Substitutions in a nanobody designed against 5-hydroxyisourate hydrolase

Target, 5-hydroxyisourate hydrolase from Kluyveromyces dobzhanskii CBS 2104: MENVTYPSRMEGKDTVSGKPAADVVCSVSELLLNDDNTDAGTVESEFQFALGKTNSDGRVTQWVFEPNPSERSRLRELGIIEQSANKLDWQVLKPGHYKIRFHVGKYFRQKKETSFFPFVDIVFEVSDTRHYHIPLLLSNFGYTTYRGS

Starting binder, a 125-residue nanobody: QVQLQESGGGTVQPGGSLKLSCSAAPESIDSILVIGWFRQAPGQEREFVAGIIWVNGRAYYADSVKGRFTISRDNAMNAVYLQMNSVKAEDTAVYYCAALRQGLRLRDEKDYDYWGQGTQVTVSS

The predicted pose of the binder on its target:
Amino acid sequence: MENVTYPSRMEGKDTVSGKPAADVVCSVSELLLNDDNTDAGTVESEFQFALGKTNSDGRVTQWVFEPNPSERSRLRELGIIEQSANKLDWQVLKPGHYKIRFHVGKYFRQKKETSFFPFVDIVFEVSDTRHYHIPLLLSNFGYTTYRGS
Amino acid sequence: QVQLQESGGGTVQPGGSLKLSCSAAPESIDSILVIGWFRQAPGQEREFVAGIIWVNGRAYYADSVKGRFTISRDNAMNAVYLQMNSVKAEDTAVYYCAALRQGLRLRDEKDYDYWGQGTQVTVSS
């Protein structure tokens, strides 16, 4: 890298074990809200454009975009640029509304544990191009998120 | 370990259709990120055909099969299907189901950890 710079840091921590939540699959979607009040808006459409998995530190440092041909221009609008043949780089998190989905149910099933949550969705607004940190502090029956950094 | 079983291969006429299936053992499916199909014609390198992200069903295709092949999943059966339509002579190959667990290059065979034994598809008049 240096790492291909992810414009925002998504992180999971398993608060029951006190360890990073490794191997949690997550996805990022652009949301289009259907009214003039984005704070309480109805989701008109959702475009999932990125897939990730937390590493041994509980962080997503690499994203999978792998667009179909019809999706390439839309990824470019989201700030994901082709650097070379078949290599996409997420250069900036554009302002807008997004959702990250953490597949925590799958995570706990792999540990042979039960969880209240099949997945956890965090919807957030980006109002500028700074780097955002989106943590998930996770237990089997509870979670906490906040805007870090 | 991930165990994959392909089925559905056979002979089909040009312009026809064929459906391939790939099943995974239930206990192994939670470790899989992508299930993909690759193919190898005689004397050629193995090439990517299509792949699907297990948890959400998002599909990826090689340009050579775009619009003709469709990959789908069945969560209840732990199965992935490759619907092959408008087949051409060039589609004749052994088709392999493969599972990607750790890698991030979804179209690169080197990132796929587990492979089925293959099923023959022959397009002939």
């Amino acid at each position: 890298m240096e790492n291909v710079t992810y414009p925002s840091r998504m992180e999971g921590k398993d608060t029951v074990s006190g360890k990073p939540a490794a191997d949690v699959v997550c996805s990022v979607s652009e949301l289009l809200l259907n009214d003039d009040n984005t704070d309480a808006g109805t989701v008109e459409s959702e475009f999932q454009f990125a897939l990730g998995k937390t590493n041994s530190d509980g962080r997503v440092t690499q994203w999978v975009f792998e667009p179909n041909p019809s999706e390439r221009s839309r990824l470019r609008e989201l700030g994901i640029i082709e650097q070379s043949a078949n290599k996409l780089d997420w250069q900036v998190l554009k302002p807008g509304h997004y959702k990250i989905r953490f597949h925590v149910g799958k995570y706990f099933r792999q540990k042979k544990e039960t969880s209240f949550f099949p997945f956890v969705d965090i919807v957030f607004e980006v109002s500028d191009t700074r780097h955002y940190h989106i943590p998930l502090l996770l237990s089997n029956f509870g979670y906490t998120t906040y805007r870090g950094s | 370990q991930v165990q994959l079983q392909e089925s559905g291969g056979g002979t089909v006429q040009p312009g026809g259709s064929l459906k391939l299936s790939c099943s995974a053992a239930p206990e192994s499916i939670d470790s899989i990120l992508v299930i993909g199909w690759f193919r190898q014609a005689p004397g050629q390198e193995r090439e990517f055909v299509a792949g699907i992200i297990w948890v959400n069903g998002r599909a990826y295709y090689a340009d050579s099969v775009k619009g003709r092949f469709t990959i789908s999943r069945d969560n209840a059966m732990n199965a992935v299907y490759l619907q092959m339509n408008s087949v051409k002579a060039e589609d004749t190959a052994v088709y392999y189901c493969a599972a990607l667990r750790q890698g991030l290059r979804l179209r690169d065979e080197k990132d796929y950890d587990y492979w089925g034994q293959g099923t023959q598809v022959t397009v002939s008049s």

The site on the target comprised a helical patch (K106, R109, Q110), a strand surface including D23, V25, Q48, L51 and K53, and loop residues including Q62 to N68, H103 and K112. The binder's CDR1 initially met the helix and strands, while CDR2 and CDR3 converged around target E66. Residues are numbered sequentially along each chain, not by an antibody scheme.

All structures and binding effects were computed, and none was measured. Each mutant was compared with its parent, the best design up to that point.

The first mutant combined D to L at position 30 in CDR1 with R to S at position 107 in CDR3, and was predicted to bind less well than the parent. Binder D30 had formed a salt bridge with target R109 and hydrogen bonds to the backbone of K106 and Q110, while binder R107 had paired with target E66. The mutant could not be placed reliably. Losing complementary charges may explain this, but the two substitutions were not separated.

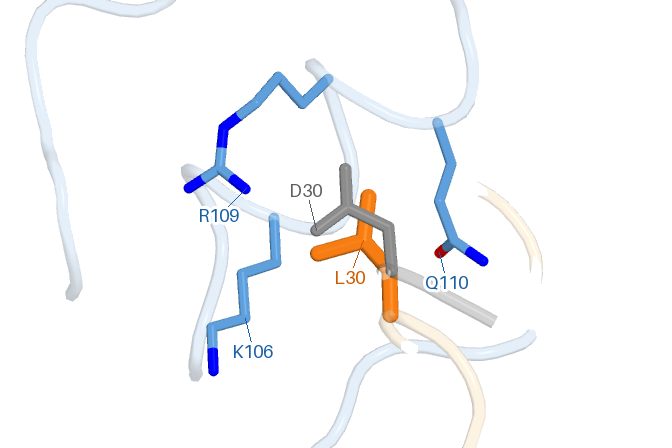
Binder D to L at position 30 near target K106, R109 and Q110, with the old side chain gray, the new one orange and target residues blue. The close-ups each come from a single predicted structure, whose polar contacts are dashed; some don't hold up in repeat predictions, and the text doesn't count them.

Substituting I to L at position 29, I to F at position 53 and R to K at position 58 had a positive computed effect on binding. In CDR2, I53 had touched only target L51, whereas F53 also reached V64 and E66, suggesting that a ring covered this partly nonpolar surface better. Binder K58 kept the arginine's bonds to the target E66 backbone and E71. In CDR1, L29 made no lasting contact where I29 had grazed target K106. The pose shifted, and binder S31 gained a hydrogen bond to the target K53 backbone, while binder L33 lost L51. No single substitution could be credited, and all three were carried forward.

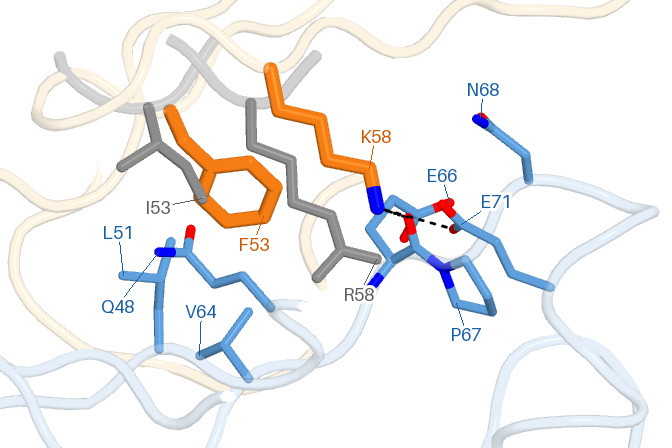
Binder R to K at position 58 and I to F at position 53, with target residues including L51, V64, E66 and E71.

With L to I at position 33 and L to I at position 106, the binder was predicted to fall far short of the parent. L33 in CDR1 had rested against target V25, and L106 in CDR3 against target V64 and E66. No dependable pose emerged. Isoleucine is as hydrophobic as leucine but branches nearer the backbone, so shape may have mattered at either position.

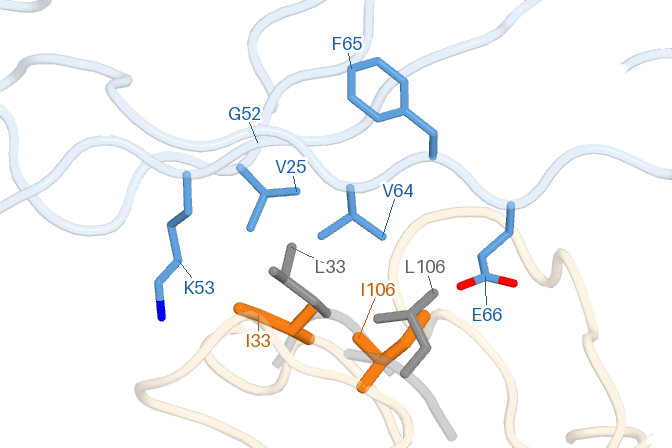
Binder L to I at positions 106 and 33, with target residues including V25, V64 and E66.

Swapping Y to H at position 60 was expected to leave a much weaker binder. This CDR2 tyrosine had lain against target E66, and the histidine mutant had no reliable placement. The smaller, more polar ring probably made a poorer packing surface for the target loop.

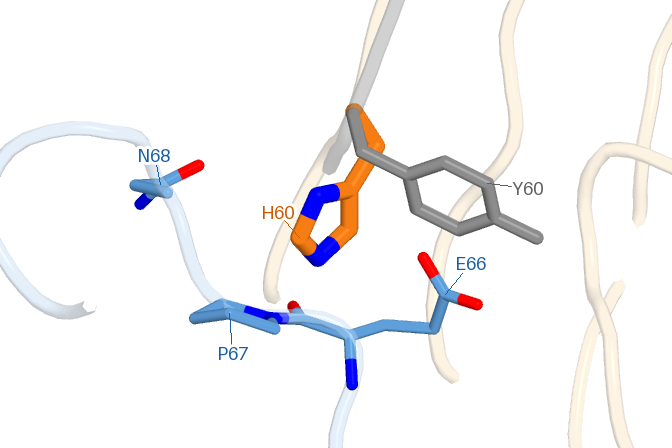
Binder Y to H at position 60, with target E66, P67 and N68.

S to H at position 31, together with Y to H at position 60, left a much weaker binder in the model. Binder S31 had hydrogen-bonded to the target K53 backbone and Y60 had contacted target E66, but the mutant's pose was uncertain. Because H60 alone had already caused a large predicted loss, this said little about H31.

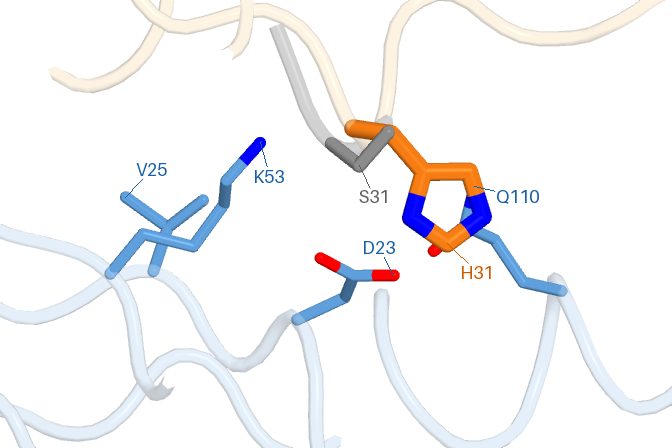
Binder S to H at position 31, laid onto the parent's pose, with target D23, V25, K53 and Q110.

Q to F at position 102 was judged neutral for predicted binding. The CDR3 glutamine had only brushed target K53, while phenylalanine settled against K53, Q62 and V64. The contacts did not explain why this broader packing brought no gain, and the parent was retained.

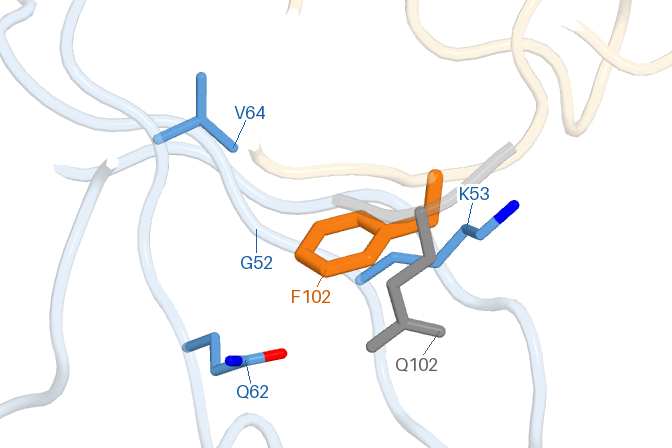
Binder Q to F at position 102, with target G52, K53, Q62 and V64.

For E to K at position 27 with L to I at position 33, the computed effect on binding was strongly negative. Binder E27 in CDR1 had contacted target R109 and formed a salt bridge with K112, and binder L33 had covered target V25. The mutant found no trustworthy pose. A lysine would plausibly be repelled by this basic patch, but I33 had also been present in an earlier large loss, so either could have been responsible.

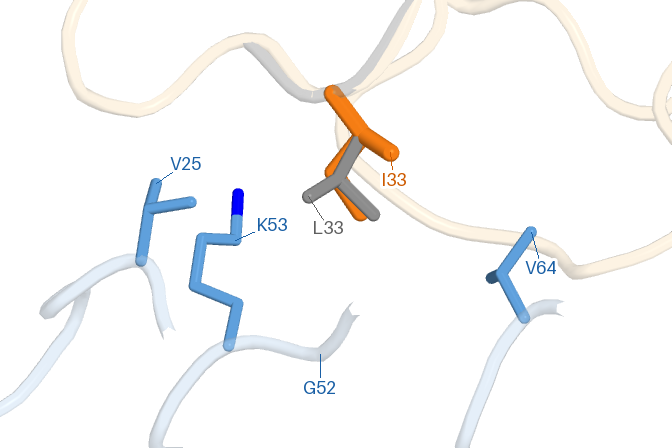
Binder L to I at position 33, laid onto the parent's pose, with target V25, G52, K53 and V64.

With N to Y at position 56 and R to Q at position 101, the binder appeared in the model to underperform the parent by a wide margin. N56 in CDR2 had hydrogen-bonded to target Q48. R101 in CDR3 had paired with target D23 and bonded to the K53 backbone, while lying near that lysine's positive charge. The mutant's placement was unresolved. Tyrosine may have been too bulky beside Q48, although the glutamine could also have contributed.

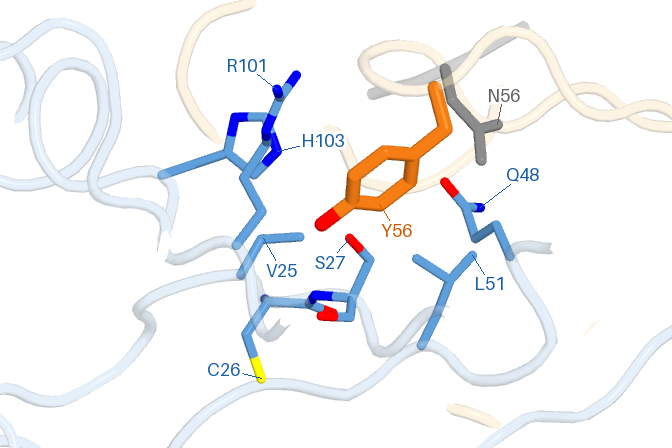
Binder N to Y at position 56, with target residues including V25, Q48, L51 and H103.

Introducing S to F at position 31 and R to F at position 107 was predicted to weaken binding. Binder F31 preserved the hydrogen bond to the target K53 backbone and added contact with Q110. Binder F107 leaned on target P67, giving up the arginine's salt bridge to E66, which binder K58 now engaged. Contact between binder F53 and E66 was also lost. The added aromatic packing apparently did not make up for these changes, though neither substitution was isolated.

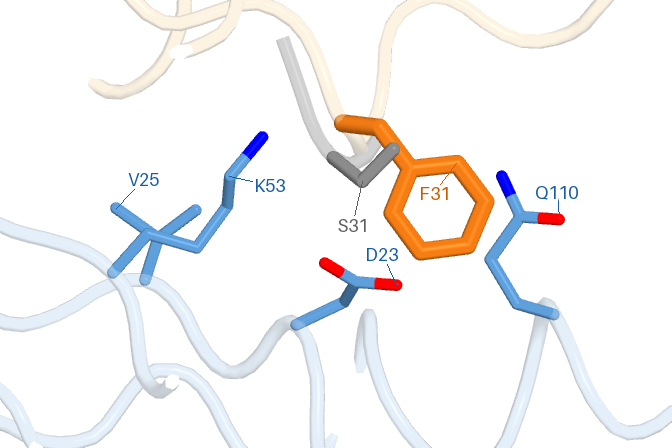
Binder S to F at position 31, with target D23, V25, K53 and Q110.

Y to F at position 60 with L to I at position 106 left a binder predicted to be about as good as the parent, which was retained. Binder F60 still met target E66, and binder I106 still met V64 and E66. The tyrosine hydroxyl therefore seemed dispensable as long as a six-membered ring remained. The tolerance of I106 also pointed to I33 as the likelier cause of the loss when the two isoleucines were combined.

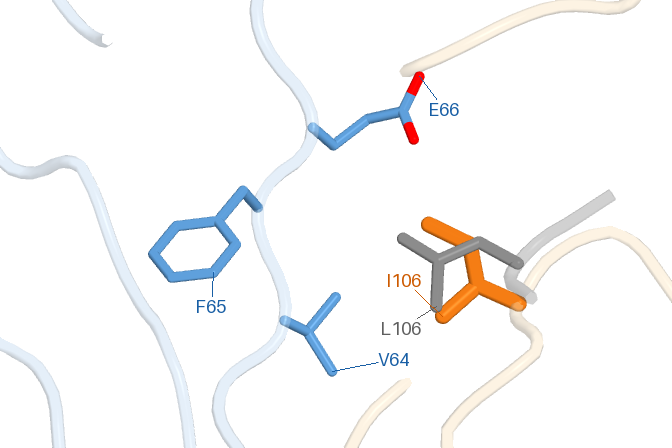
Binder L to I at position 106, with target V64, F65 and E66.

R to S at position 101 was rated a large gain for predicted binding. Serine gave up the salt bridge to target D23, but kept the hydrogen bond to the K53 backbone and made another to the same residue. It also removed a positive charge from beside K53. Elsewhere, binder L33 regained target L51, and binder F53 moved from target E66 to P67. Relief of repulsion and the close fit of a small hydroxyl side chain probably both helped, since the uncharged but longer glutamine had not rescued the Y56 mutant. This became the parent.

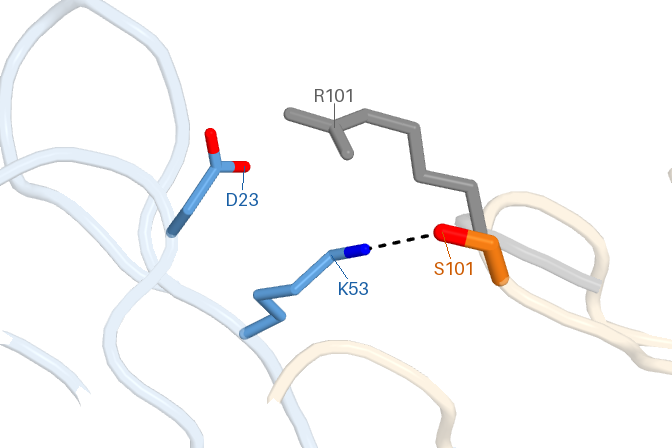
Binder R to S at position 101, with target D23 and K53.

S to T at position 31 with A to T at position 59 gave a computed improvement in binding. Binder T31 kept the hydrogen bond to the target K53 backbone, and T59 in CDR2 kept the backbone hydrogen bond that alanine had made with target N68. The unchanged contacts did not account for the gain. Both threonines were carried forward.

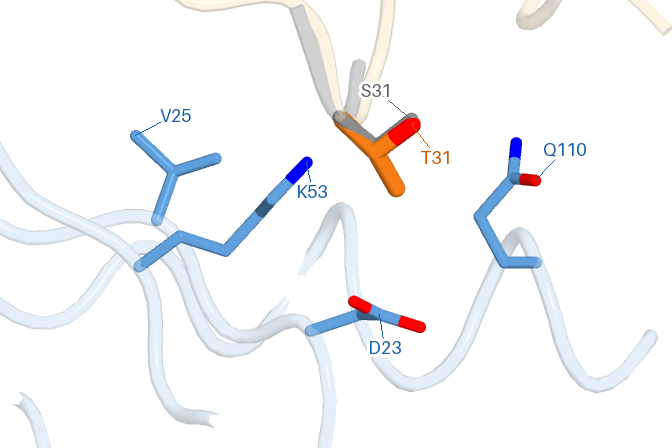
Binder S to T at position 31, with target D23, V25, K53 and Q110.

With T to P at position 31, predicted binding fell far below that of the parent. Proline retained a backbone hydrogen bond with target K53 and added contact with Q110, so the contacts offered no clear explanation. Its rigid ring and lack of an amide hydrogen may have strained CDR1.

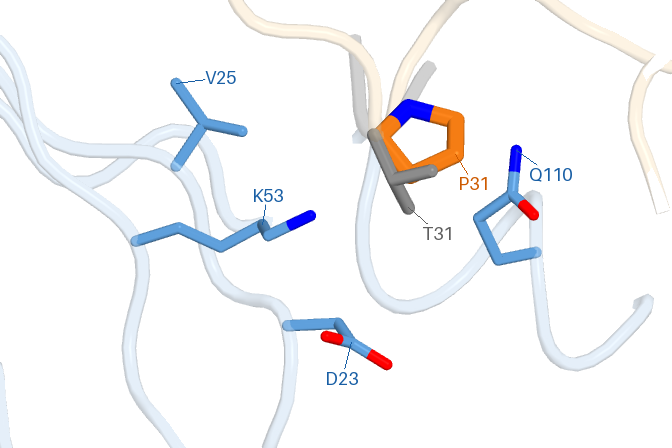
Binder T to P at position 31, with target D23, V25, K53 and Q110.

Swapping K to R at position 58, G to S at position 103 and L to P at position 104 was expected to weaken binding greatly. Binder K58 had by now bonded to the target Q48 backbone and paired with E66, whereas R58 returned to the E66 backbone and E71. In CDR3, S103 only skimmed target V64, as glycine had, and P104 kept the leucine's contact with target Q62. Binder L33, F53 and N56 lost target L51, P67 and Q48, respectively, despite new contacts elsewhere. Either the redirected arginine or a stiffer CDR3 could have disturbed this central packing.

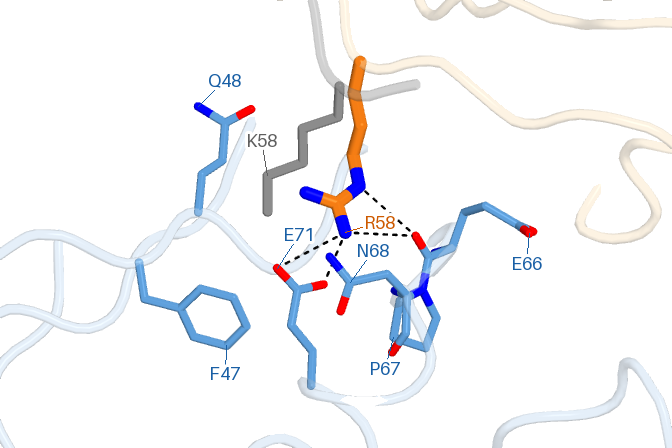
Binder K to R at position 58, with target residues including Q48, E66 and E71.

S to T at position 101 left a far weaker binder by prediction. The pose shifted, and threonine made a backbone hydrogen bond with target K106 in place of the serine's bonds to K53. Binder D30, V55 and N56 lost their packing against target K106, H103 and Q48, respectively. Even one extra methyl group seemed too much for the fit that serine achieved beside K53.

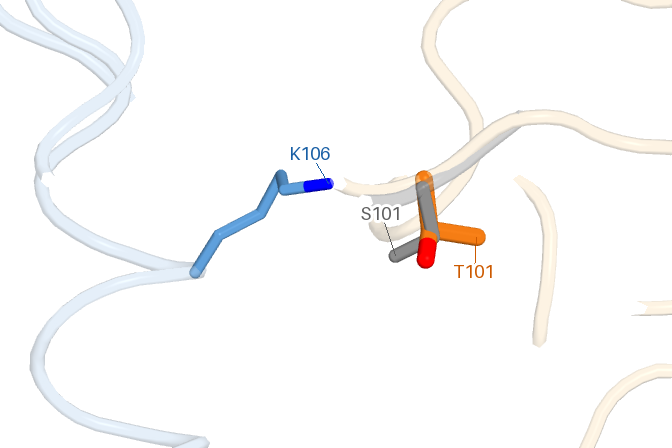
Binder S to T at position 101, with the parent laid onto the new pose and target K106 drawn.

The combination of D to Q at position 30, T to H at position 31 and T to S at position 59 was judged a large loss for predicted binding. The binder adopted a different pose. Binder Q30 held none of the aspartate's contacts with target K106, R109 and Q110, and binder S59 no longer engaged target N68. Binder H31 left target K53 to hydrogen-bond with R109 and lie against it and P118. Removing the acidic anchor may have released CDR1, but the individual effects were not resolved.

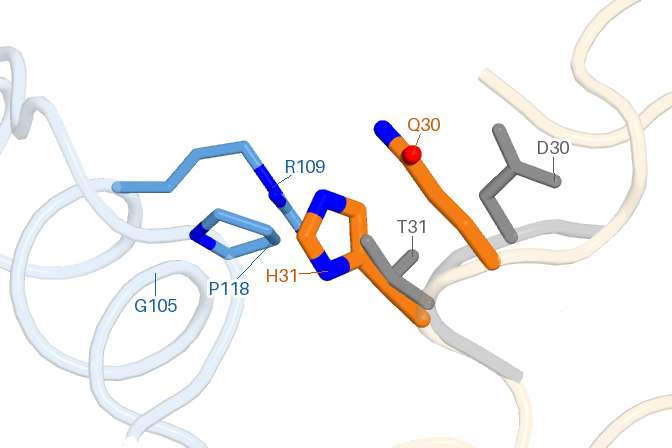
Binder T to H at position 31 and D to Q at position 30, with the parent laid onto the new pose and target G105, R109 and P118 drawn.

The best design overall carried L29, T31, F53, K58, T59 and S101. It was predicted to bind far better than the starting nanobody, with a confidently modelled interface.

Final binder: QVQLQESGGGTVQPGGSLKLSCSAAPESLDTILVIGWFRQAPGQEREFVAGIFWVNGKTYYADSVKGRFTISRDNAMNAVYLQMNSVKAEDTAVYYCAALSQGLRLRDEKDYDYWGQGTQVTVSS

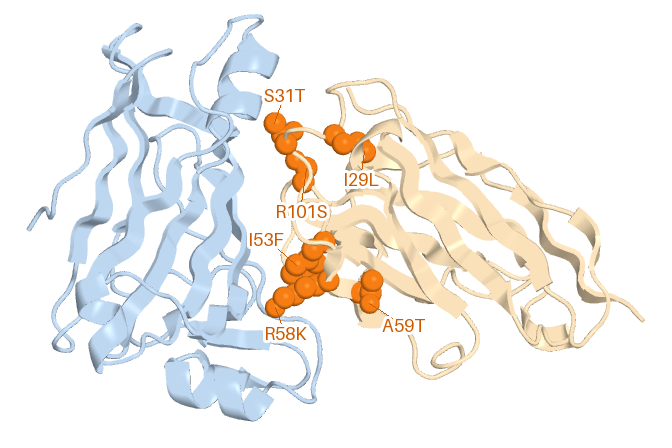
The whole final complex, with the target pale blue, the binder pale orange and side chains that differ from the start as orange spheres.

The predictions favored a binder that met the target's basic patch (K106, R109, K112) with acidic residues at positions 27 and 30, and its V25, L51, V64 and P67 surface with hydrophobic L33, F53, V55 and L106. Around target Q48 to N68, they favored N56, K58, T59 and tyrosine or phenylalanine at position 60, with R107 retained. Beside target K53, they favored small hydroxyl side chains, threonine at position 31 and specifically serine at position 101, which gave the clearest single gain. They argued against arginine or threonine at position 101, proline at 31 and histidine at 60. Isoleucine at 33, bulky residues at 31 or 56, and removal of the CDR1 acids were also disfavored, though only in combined mutants. Extra aromatic contact did not by itself improve predicted binding.